Designing a minibinder against an archaeal DUF302 protein

The surface the binder covers is rich in glutamate and has two parts: the first turns of one helix, and a second helix with the loop that follows it. It belongs to a DUF302 domain-containing protein from a Thermoplasmata archaeon. All structures and binding effects here are computed predictions, and none was measured.

Target sequence: MESPTYDRISRQGVEETVTRLGAELKRRGFGVLSTIRIHDILLEKTETVVEPIVLLDVCSPRHALAALGVSRDVAILLPCKLEVSSEEGRTRITLQRPTRLIGAFLPEPKLERMGSEIEQSLKEAVDACAEA

Starting binder, 94 residues with three helices: MVRATRRIIKRHRKVASTGDERALLADSKRVFRQYKRVEARVARLKRRLAADPGGPDDARLVRELTRALRRHERLHAELSRNVARMLAVIRAKQ

This is the structural model for those sequences.
């Protein structure tokens, strides 16, 4: 079964990796719409300390507008999701693959082509952070 | 992190009774102050980079931000360990 995620290891800490990833995404036309520090929420709400888990919702406005022109139903899929997390001293970058989401929910050839283009750009941003 | 840490320090202070528990409190307050300072420095450096993208100071500001982020990471880990220890003390006395 093909993986629903694309994963890489960063040599930097979680917050340094988040900062670099944001810069690499911006260079490729993606904005970071939200950043969710799950570990902070868990500490605040349950007084439980866990290693950092940061979720990023990213979007290219141009790609989003084009995709909505093909199908209004794509809106729920428009934010692309990345995770930067720490486990046992290692920083992992995880990309939720747009091609897998589109293939599962809205298998339209034009949307699938758009998803492939988006996924390639996101993989490049992730790879740029893994080399550091 | 800051609001939770402040609340947990207050609770630990009310129940700390042994020398070790008081030492944990003192160390936690020290690390917390350092963490808040570095968090503020990271925010300032990010704002400066955003205000003048591609400006003549970019390379210097990026180096400073990188150093601050690494210090932030170390302090976050240390503070997290102290917070976990303080929570354990609080729970043991409930």
């Amino acid at each position: 079964m093909e993986s629903p995620t694309y994963d890489r290891i960063s040599r930097q800490g979680v917050e340094e990796t988040v900062t670099r990833l944001g810069a690499e995404l911006k260079r490729r036309g993606f904005g970071v719409l939200s950043t969710i520090r799950i570990h902070d929420i868990l500490l605040e709400k349950t007084e439980t300390v866990v290693e950092p888990i940061v979720l990023l919702d990213v979007c290219s406005p141009r790609h989003a507008l084009a995709a909505l022109g093909v199908s209004r139903d794509v809106a729920i899929l428009l934010p692309c999701k990345l995770e930067v997390s720490s486990e046992e001293g290692r920083t992992r970058i995880t990309l939720q693959r747009p091609t897998r989401l589109i293939g599962a929910f809205l298998p339209e050839p034009k949307l699938e082509r758009m998803g492939s283009e988006i996924e390639q750009s996101l993989k490049e941003a992730v790879d740029a952070c893994a080399e550091a | 992190m800051v609001r939770a840490t402040r609340r947990i320090i207050k609770r630990h202070r009310k129940v700390a009774s042994t020398g070790d528990e008081r030492a944990l409190l003192a160390d936690s307050k020290r690390v917390f102050r350092q963490y808040k300072r570095v968090e503020a420095r990271v925010a300032r450096l990010k704002r400066r980079l955003a205000a003048d993208p591609g400006g003549p100071d970019d390379a210097r500001l990026v180096r400073e931000l990188t150093r601050a982020l690494r210090r932030h990471e170390r302090l976050h880990a240390e503070l997290s360990r102290n917070v976990a220890r303080m929570l354990a003390v609080i729970r043991a006395k409930q």

The first patch runs from target G13 to T19. The second includes target L43, E44, E47 and V49. Each variant is built on the running best and compared with it.

1. Does binding survive L69F with E73L intact? Result: No, it is predicted to weaken greatly. In helix 3, binder L69 lies against target E15, E16 and T19, while binder E73 hydrogen-bonds to the backbone of target V14. Leucine cannot make that bond, and phenylalanine may fit poorly. The variant has no reliable docked position, so these explanations remain inferences.

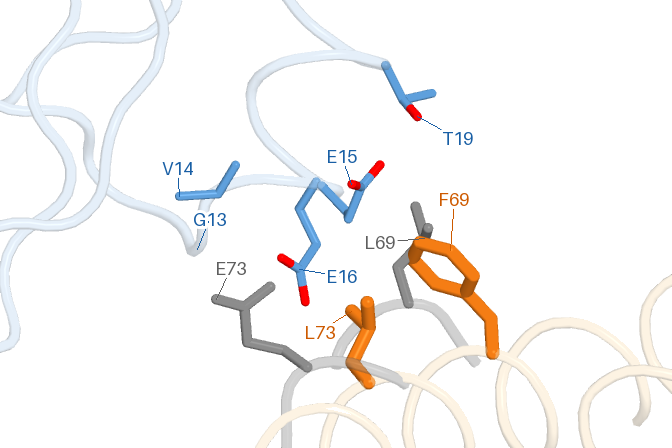
E73L and L69F near target G13 to E16 and T19, with old side chains gray, new ones orange and target residues blue. Dashes in these pictures mark polar contacts in a single prediction; the text counts only contacts that most of the models share.

2. Gain, loss or no change from H72K with S80T? Result: A predicted loss. Before and after, these helix 3 positions only graze target E15 and V49, respectively. Elsewhere, binder R70 loses its hydrogen bond to target Q12, A84 leaves target V49, and V83 meets target L43. A subtle repositioning may be responsible.

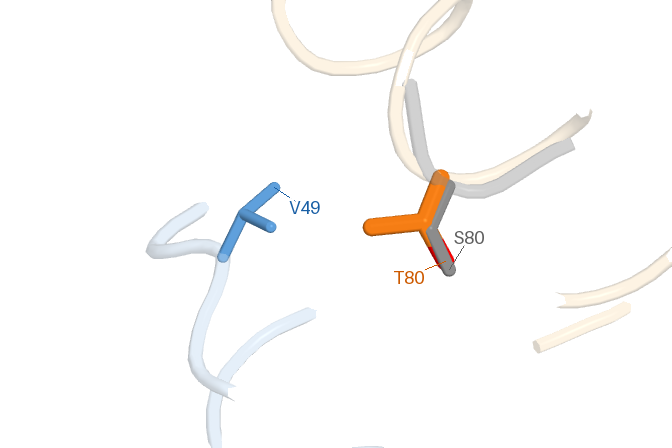
S80T beside target V49.

3. True or false: R7M with L87R makes the binder weaker. Result: True, it is predicted to be much weaker. Methionine cannot keep the salt bridges from binder R7, in helix 1, to target E44 and E47. Arginine replaces a helix 3 leucine resting on target E47, but the opposite charges bring no evident rescue: the complex cannot be modelled with confidence.

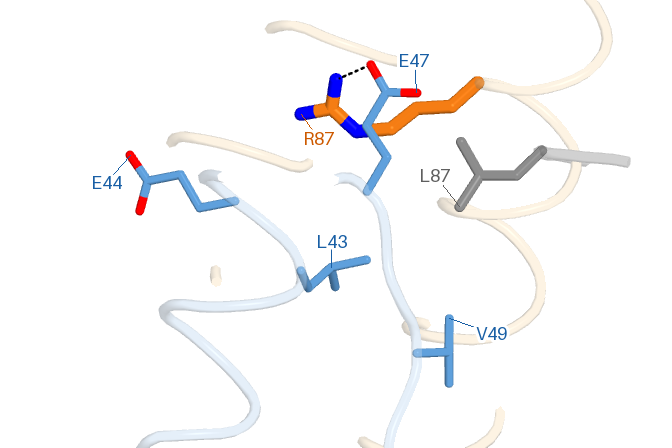
L87R with target L43, E44, E47 and V49.

4. True or false: compared with the running best, R11N with T66R changes binding very little. Result: False; predicted binding deteriorates. Binder R66 gains a salt bridge to target E16, but neutral N11 gives up the one to target E47. Binder R70 also loses its packing on target E16 and its bond to Q12. Apparently, salt bridges are not interchangeable.

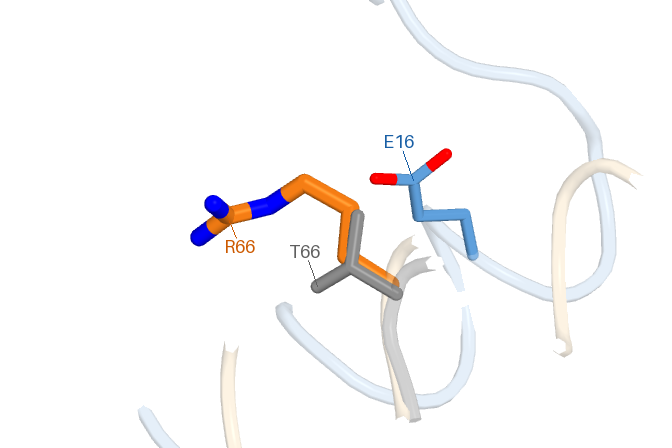
T66R beside target E16.

5. What does L65F with L87M do to affinity for the target? Result: It lowers predicted affinity sharply. The larger binder F65 settles on target T19, which L69 vacates, while M87 still rests on target E47. Binder E73 gains a bond to the backbone of target E16 but also nears its negative charge. The ring may be disturbing the fit here.

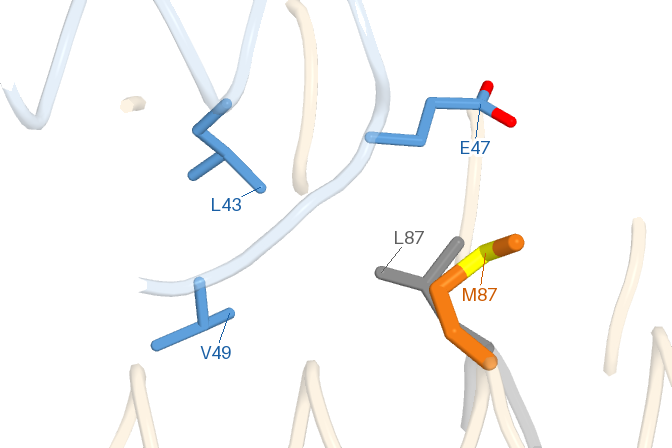
L87M with target L43, E47 and V49.

6. Does binding survive L69E with R91E intact? Result: No, it weakens greatly in the prediction. Binder E69 hydrogen-bonds to target T19 but loses contact with E15. Further along helix 3, binder E91 cannot donate the hydrogen bond that arginine gave the backbone of target E47. Both mutations also add negative charge opposite an acidic surface.

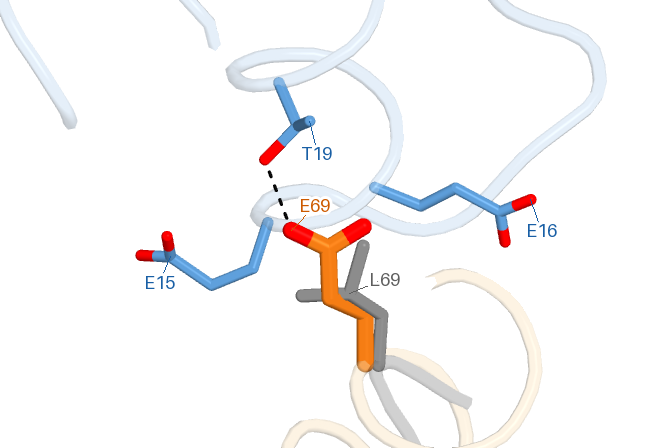
L69E with target E15, E16 and T19.

7. Gain, loss or no change from K46R with E73D? Result: A predicted gain. In helix 2, binder R46 hydrogen-bonds to target T19, which lysine only brushed. Binder D73 extends the backbone bonding from target V14 to E15 and E16, and H72 now rests on target E15. The first turn of a helix exposes backbone NH groups, and the shorter aspartate seems well placed to cap them. Both mutations enter the running best.

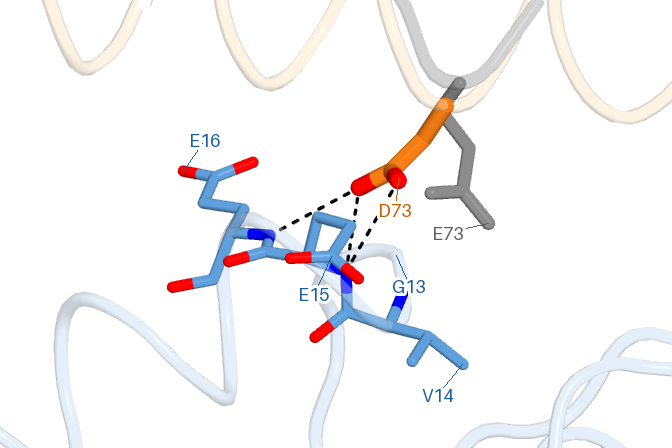
E73D with target G13, V14, E15 and E16.

8. True or false: R46K with L87F makes the binder weaker. Result: True, it is expected to be weaker. The restored binder K46 keeps the hydrogen bond to target T19, and F87 spreads from target E47 onto L43 and V49. The contacts do not explain the decline, but notice that touching more residues is no guarantee of improvement.

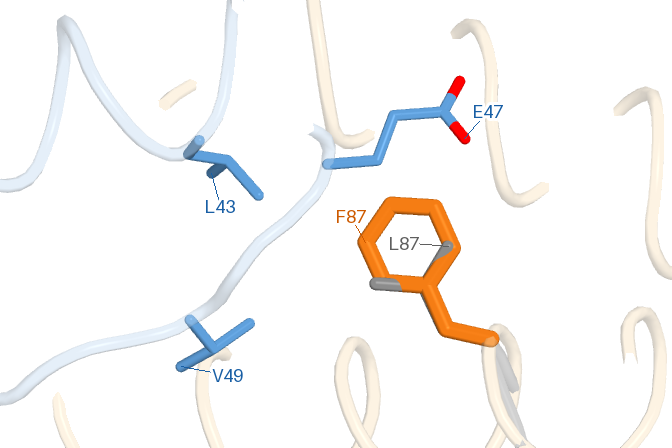
L87F with target L43, E47 and V49.

9. True or false: I8T with R11K changes binding very little. Result: False; predicted binding deteriorates badly. Binder I8 only skims target L43 and E47, while R11 forms a salt bridge with target E47. The variant finds no dependable placement. Lysine keeps the charge but may lack arginine's reach, or polar threonine may unsettle helix 1.

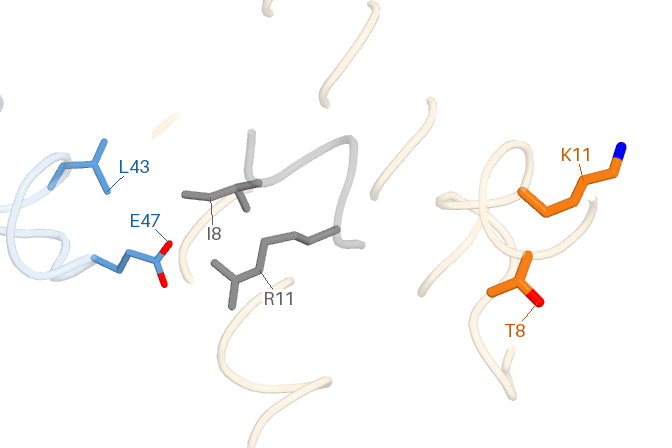
I8T and R11K laid onto the earlier design's pose, near target L43 and E47.

10. What does D73Y with R91K do to affinity? Result: It lowers computed affinity steeply. Binder Y73 still touches target G13 but loses the backbone bonds to V14, E15 and E16. Binder K91 loses the bond to the backbone of target E47. With both patches affected, neither mutation can take all the blame.

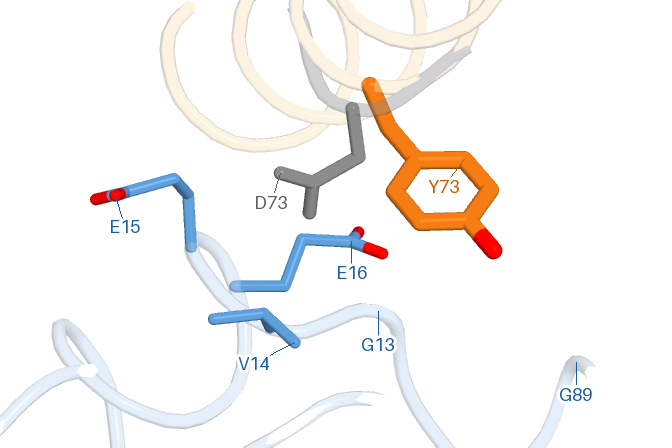
D73Y with target G13 to E16 and G89.

11. Does binding survive L69R with L87V intact? Result: No, a large weakening is predicted. Arginine might seem suited to target E15 and E16, but binder L69 offers them a compact nonpolar surface that it may not reproduce. Binder V87 may be too short to reach target E47. No trustworthy binding arrangement emerges to test either idea.

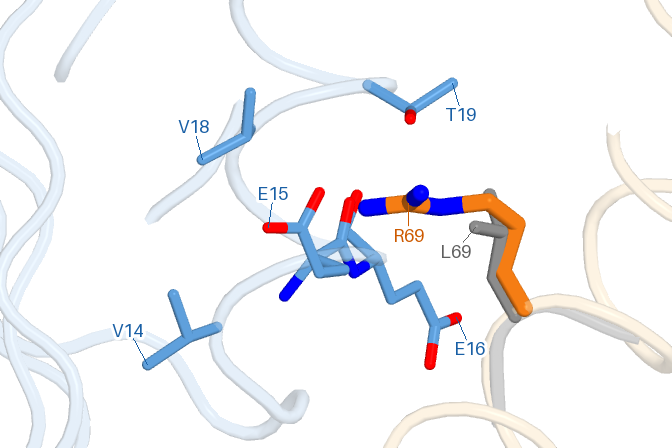
L69R laid onto the earlier design's pose, near target V14 to E16, V18 and T19.

12. Gain, loss or no change from V15I with A77P? Result: A gain in predicted binding. Neither binder position, in helices 1 and 3 respectively, touches the target steadily before or after. Yet binder R46 acquires a salt bridge to target E15. Proline often bends a helix and isoleucine adds bulk, so a change in the binder's shape is plausible. Both mutations are carried forward.

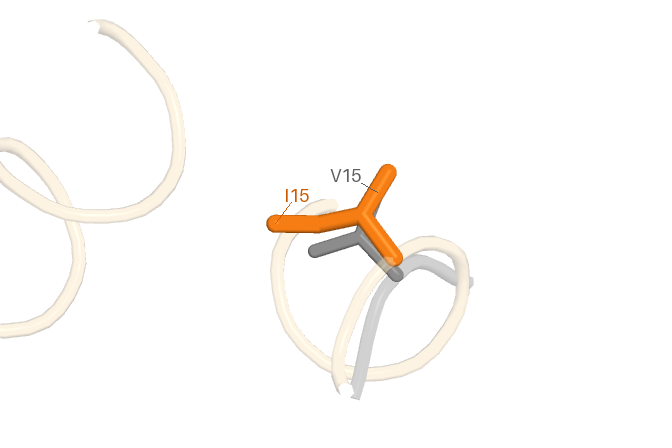
V15I, with no target residue close enough to be drawn.

13. True or false: D73G with R91Y makes the binder weaker. Result: True, far weaker by prediction. Binder G73 has no side chain to cap the helix starting at target V14, and it loses steady contact. Binder Y91 hydrogen-bonds to target E47, though no longer to its backbone. A new bond from binder M1 to target D40 does not appear to compensate.

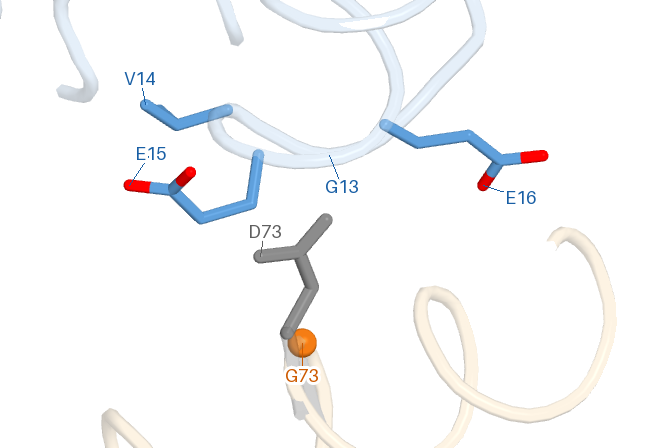
D73G with target G13 to E16.

14. True or false: M1S with L69E changes binding very little. Result: True, as modelled. Binder S1, at the chain's tip, bonds through the backbone to target D40. Binder E69 keeps leucine's packing partners and adds a hydrogen bond to target T19. This points to R91E as the trouble in variant 6, although the background and partner mutation differ. The running best stays unchanged.

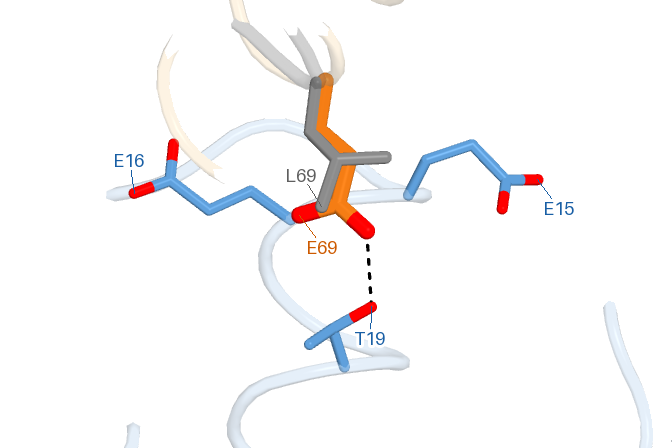
L69E with target E15, E16 and T19.

15. What does R46H with D73S do to affinity? Result: It lowers predicted affinity a great deal. Binder H46 touches target T19 but loses both the hydrogen bond to it and the salt bridge to E15. Serine can cap helices, yet binder S73 makes only glancing contact, perhaps because a lone hydroxyl cannot replace aspartate's carboxylate.

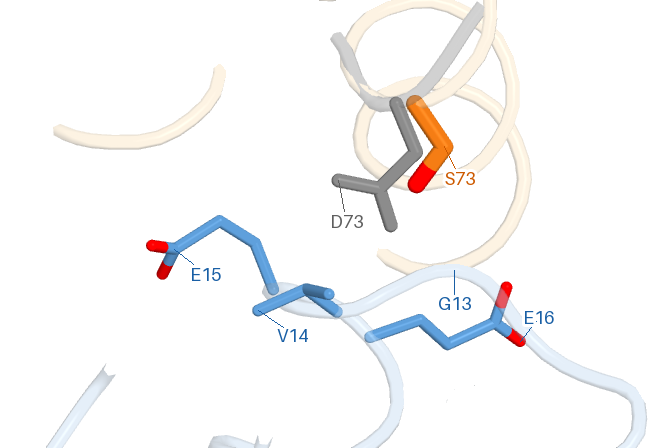
D73S with target G13 to E16.

16. Does binding survive D73T with L87Y intact? Result: No, predicted binding falls steeply. Binder T73 removes the carboxylate that held the backbone of target V14 to E16, and Y87 puts a bulky ring where leucine met target E47. Either could matter, since the variant's placement is too uncertain to read contacts from.

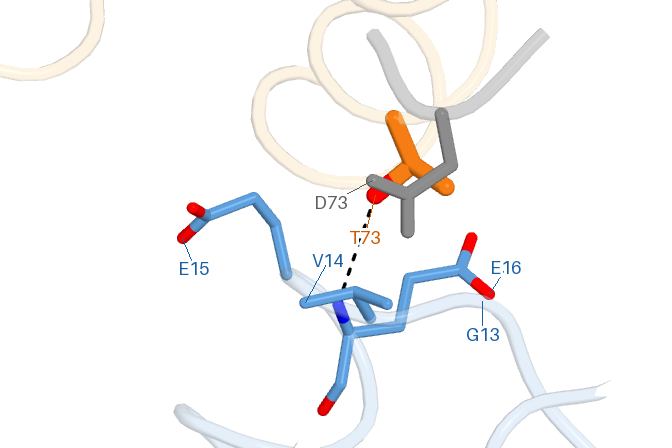
D73T with target G13 to E16.

17. Gain, loss or no change from R37E with S80A? Result: No appreciable change is predicted. Binder position 37, in helix 2, has no steady target contact with either charge, and position 80 still only skirts target V49. Such peripheral sites plausibly tolerate these mutations. Neither is kept.

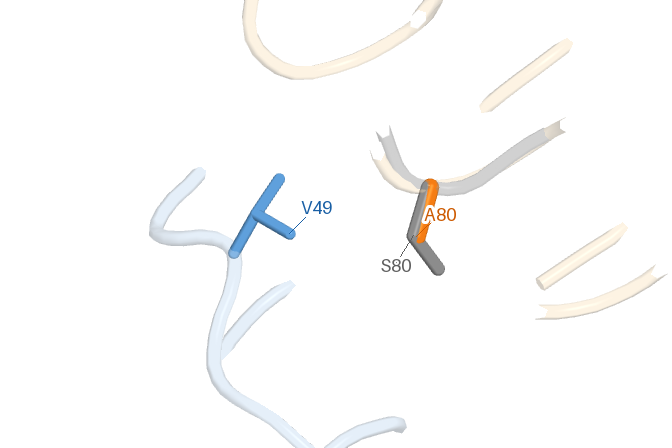
S80A beside target V49.

18. True or false: A4E with V83G makes the binder weaker. Result: True, it is computed to be much weaker. Binder E4 stays on target L43 but brings its charge close to target E44, whose salt bridge with binder R7 disappears. Binder G83 gives up most of valine's contact with target V49. Repulsion and lost nonpolar packing probably both contribute.

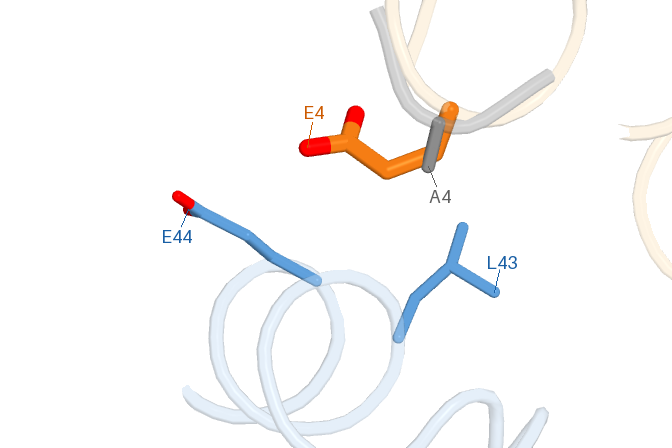
A4E with target L43 and E44.

19. True or false: R7N with R70K changes binding very little. Result: True, according to the prediction. Binder K70 preserves the salt bridge to target E16 and adds a hydrogen bond to Q12. Binder N7 loses the bridges to target E44 and E47, so these seem dispensable, or their loss is offset. The running best stands.

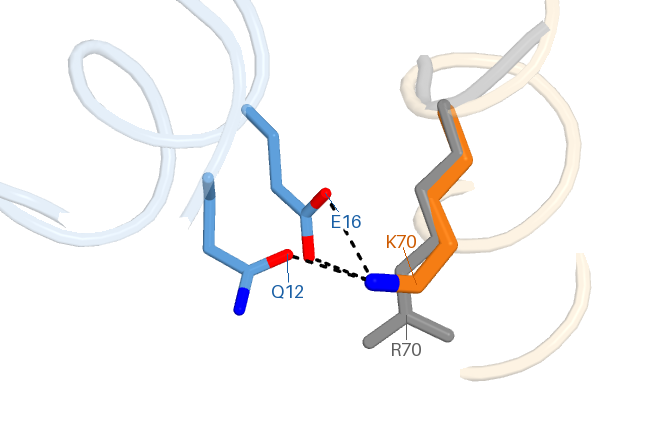
R70K with target Q12 and E16.

The overall best is variant 12, carrying V15I, K46R, E73D and A77P. It is predicted to bind far better than the start, with a confidently modelled interface.

Final sequence: MVRATRRIIKRHRKIASTGDERALLADSKRVFRQYKRVEARVARLRRRLAADPGGPDDARLVRELTRALRRHDRLHPELSRNVARMLAVIRAKQ

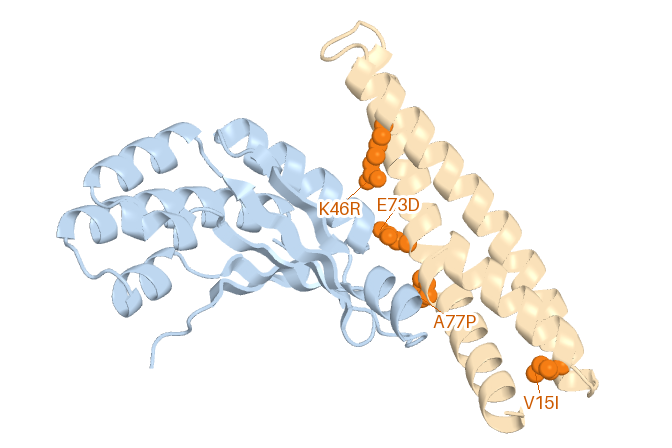
The final complex, with the target pale blue, the binder pale orange and side chains that differ from the start as orange spheres.

So what does this target want? At the first patch, the predictions favor aspartate at binder 73, capping the backbone of target V14 to E16. Every variant that replaces it fares far worse, though always alongside another mutation. They also favor arginine at binder 46 for target E15 and T19, a positive side chain at 70 for target E16, and leucine at 69, where glutamate can be tolerated. Binder I15 and P77 help as a pair, apparently indirectly.

At the second patch, the predictions favor binder arginines facing target E44 and E47, with R11 and R91 seemingly harder to replace than R7. Nonpolar side chains complete the fit: binder A4 on target L43, V83 and A84 on target V49, and L87 on target E47. They argue against aromatic rings at binder 65, 69, 73 and 87, acids at 4 and 91, and assuming that an acidic surface rewards every added arginine.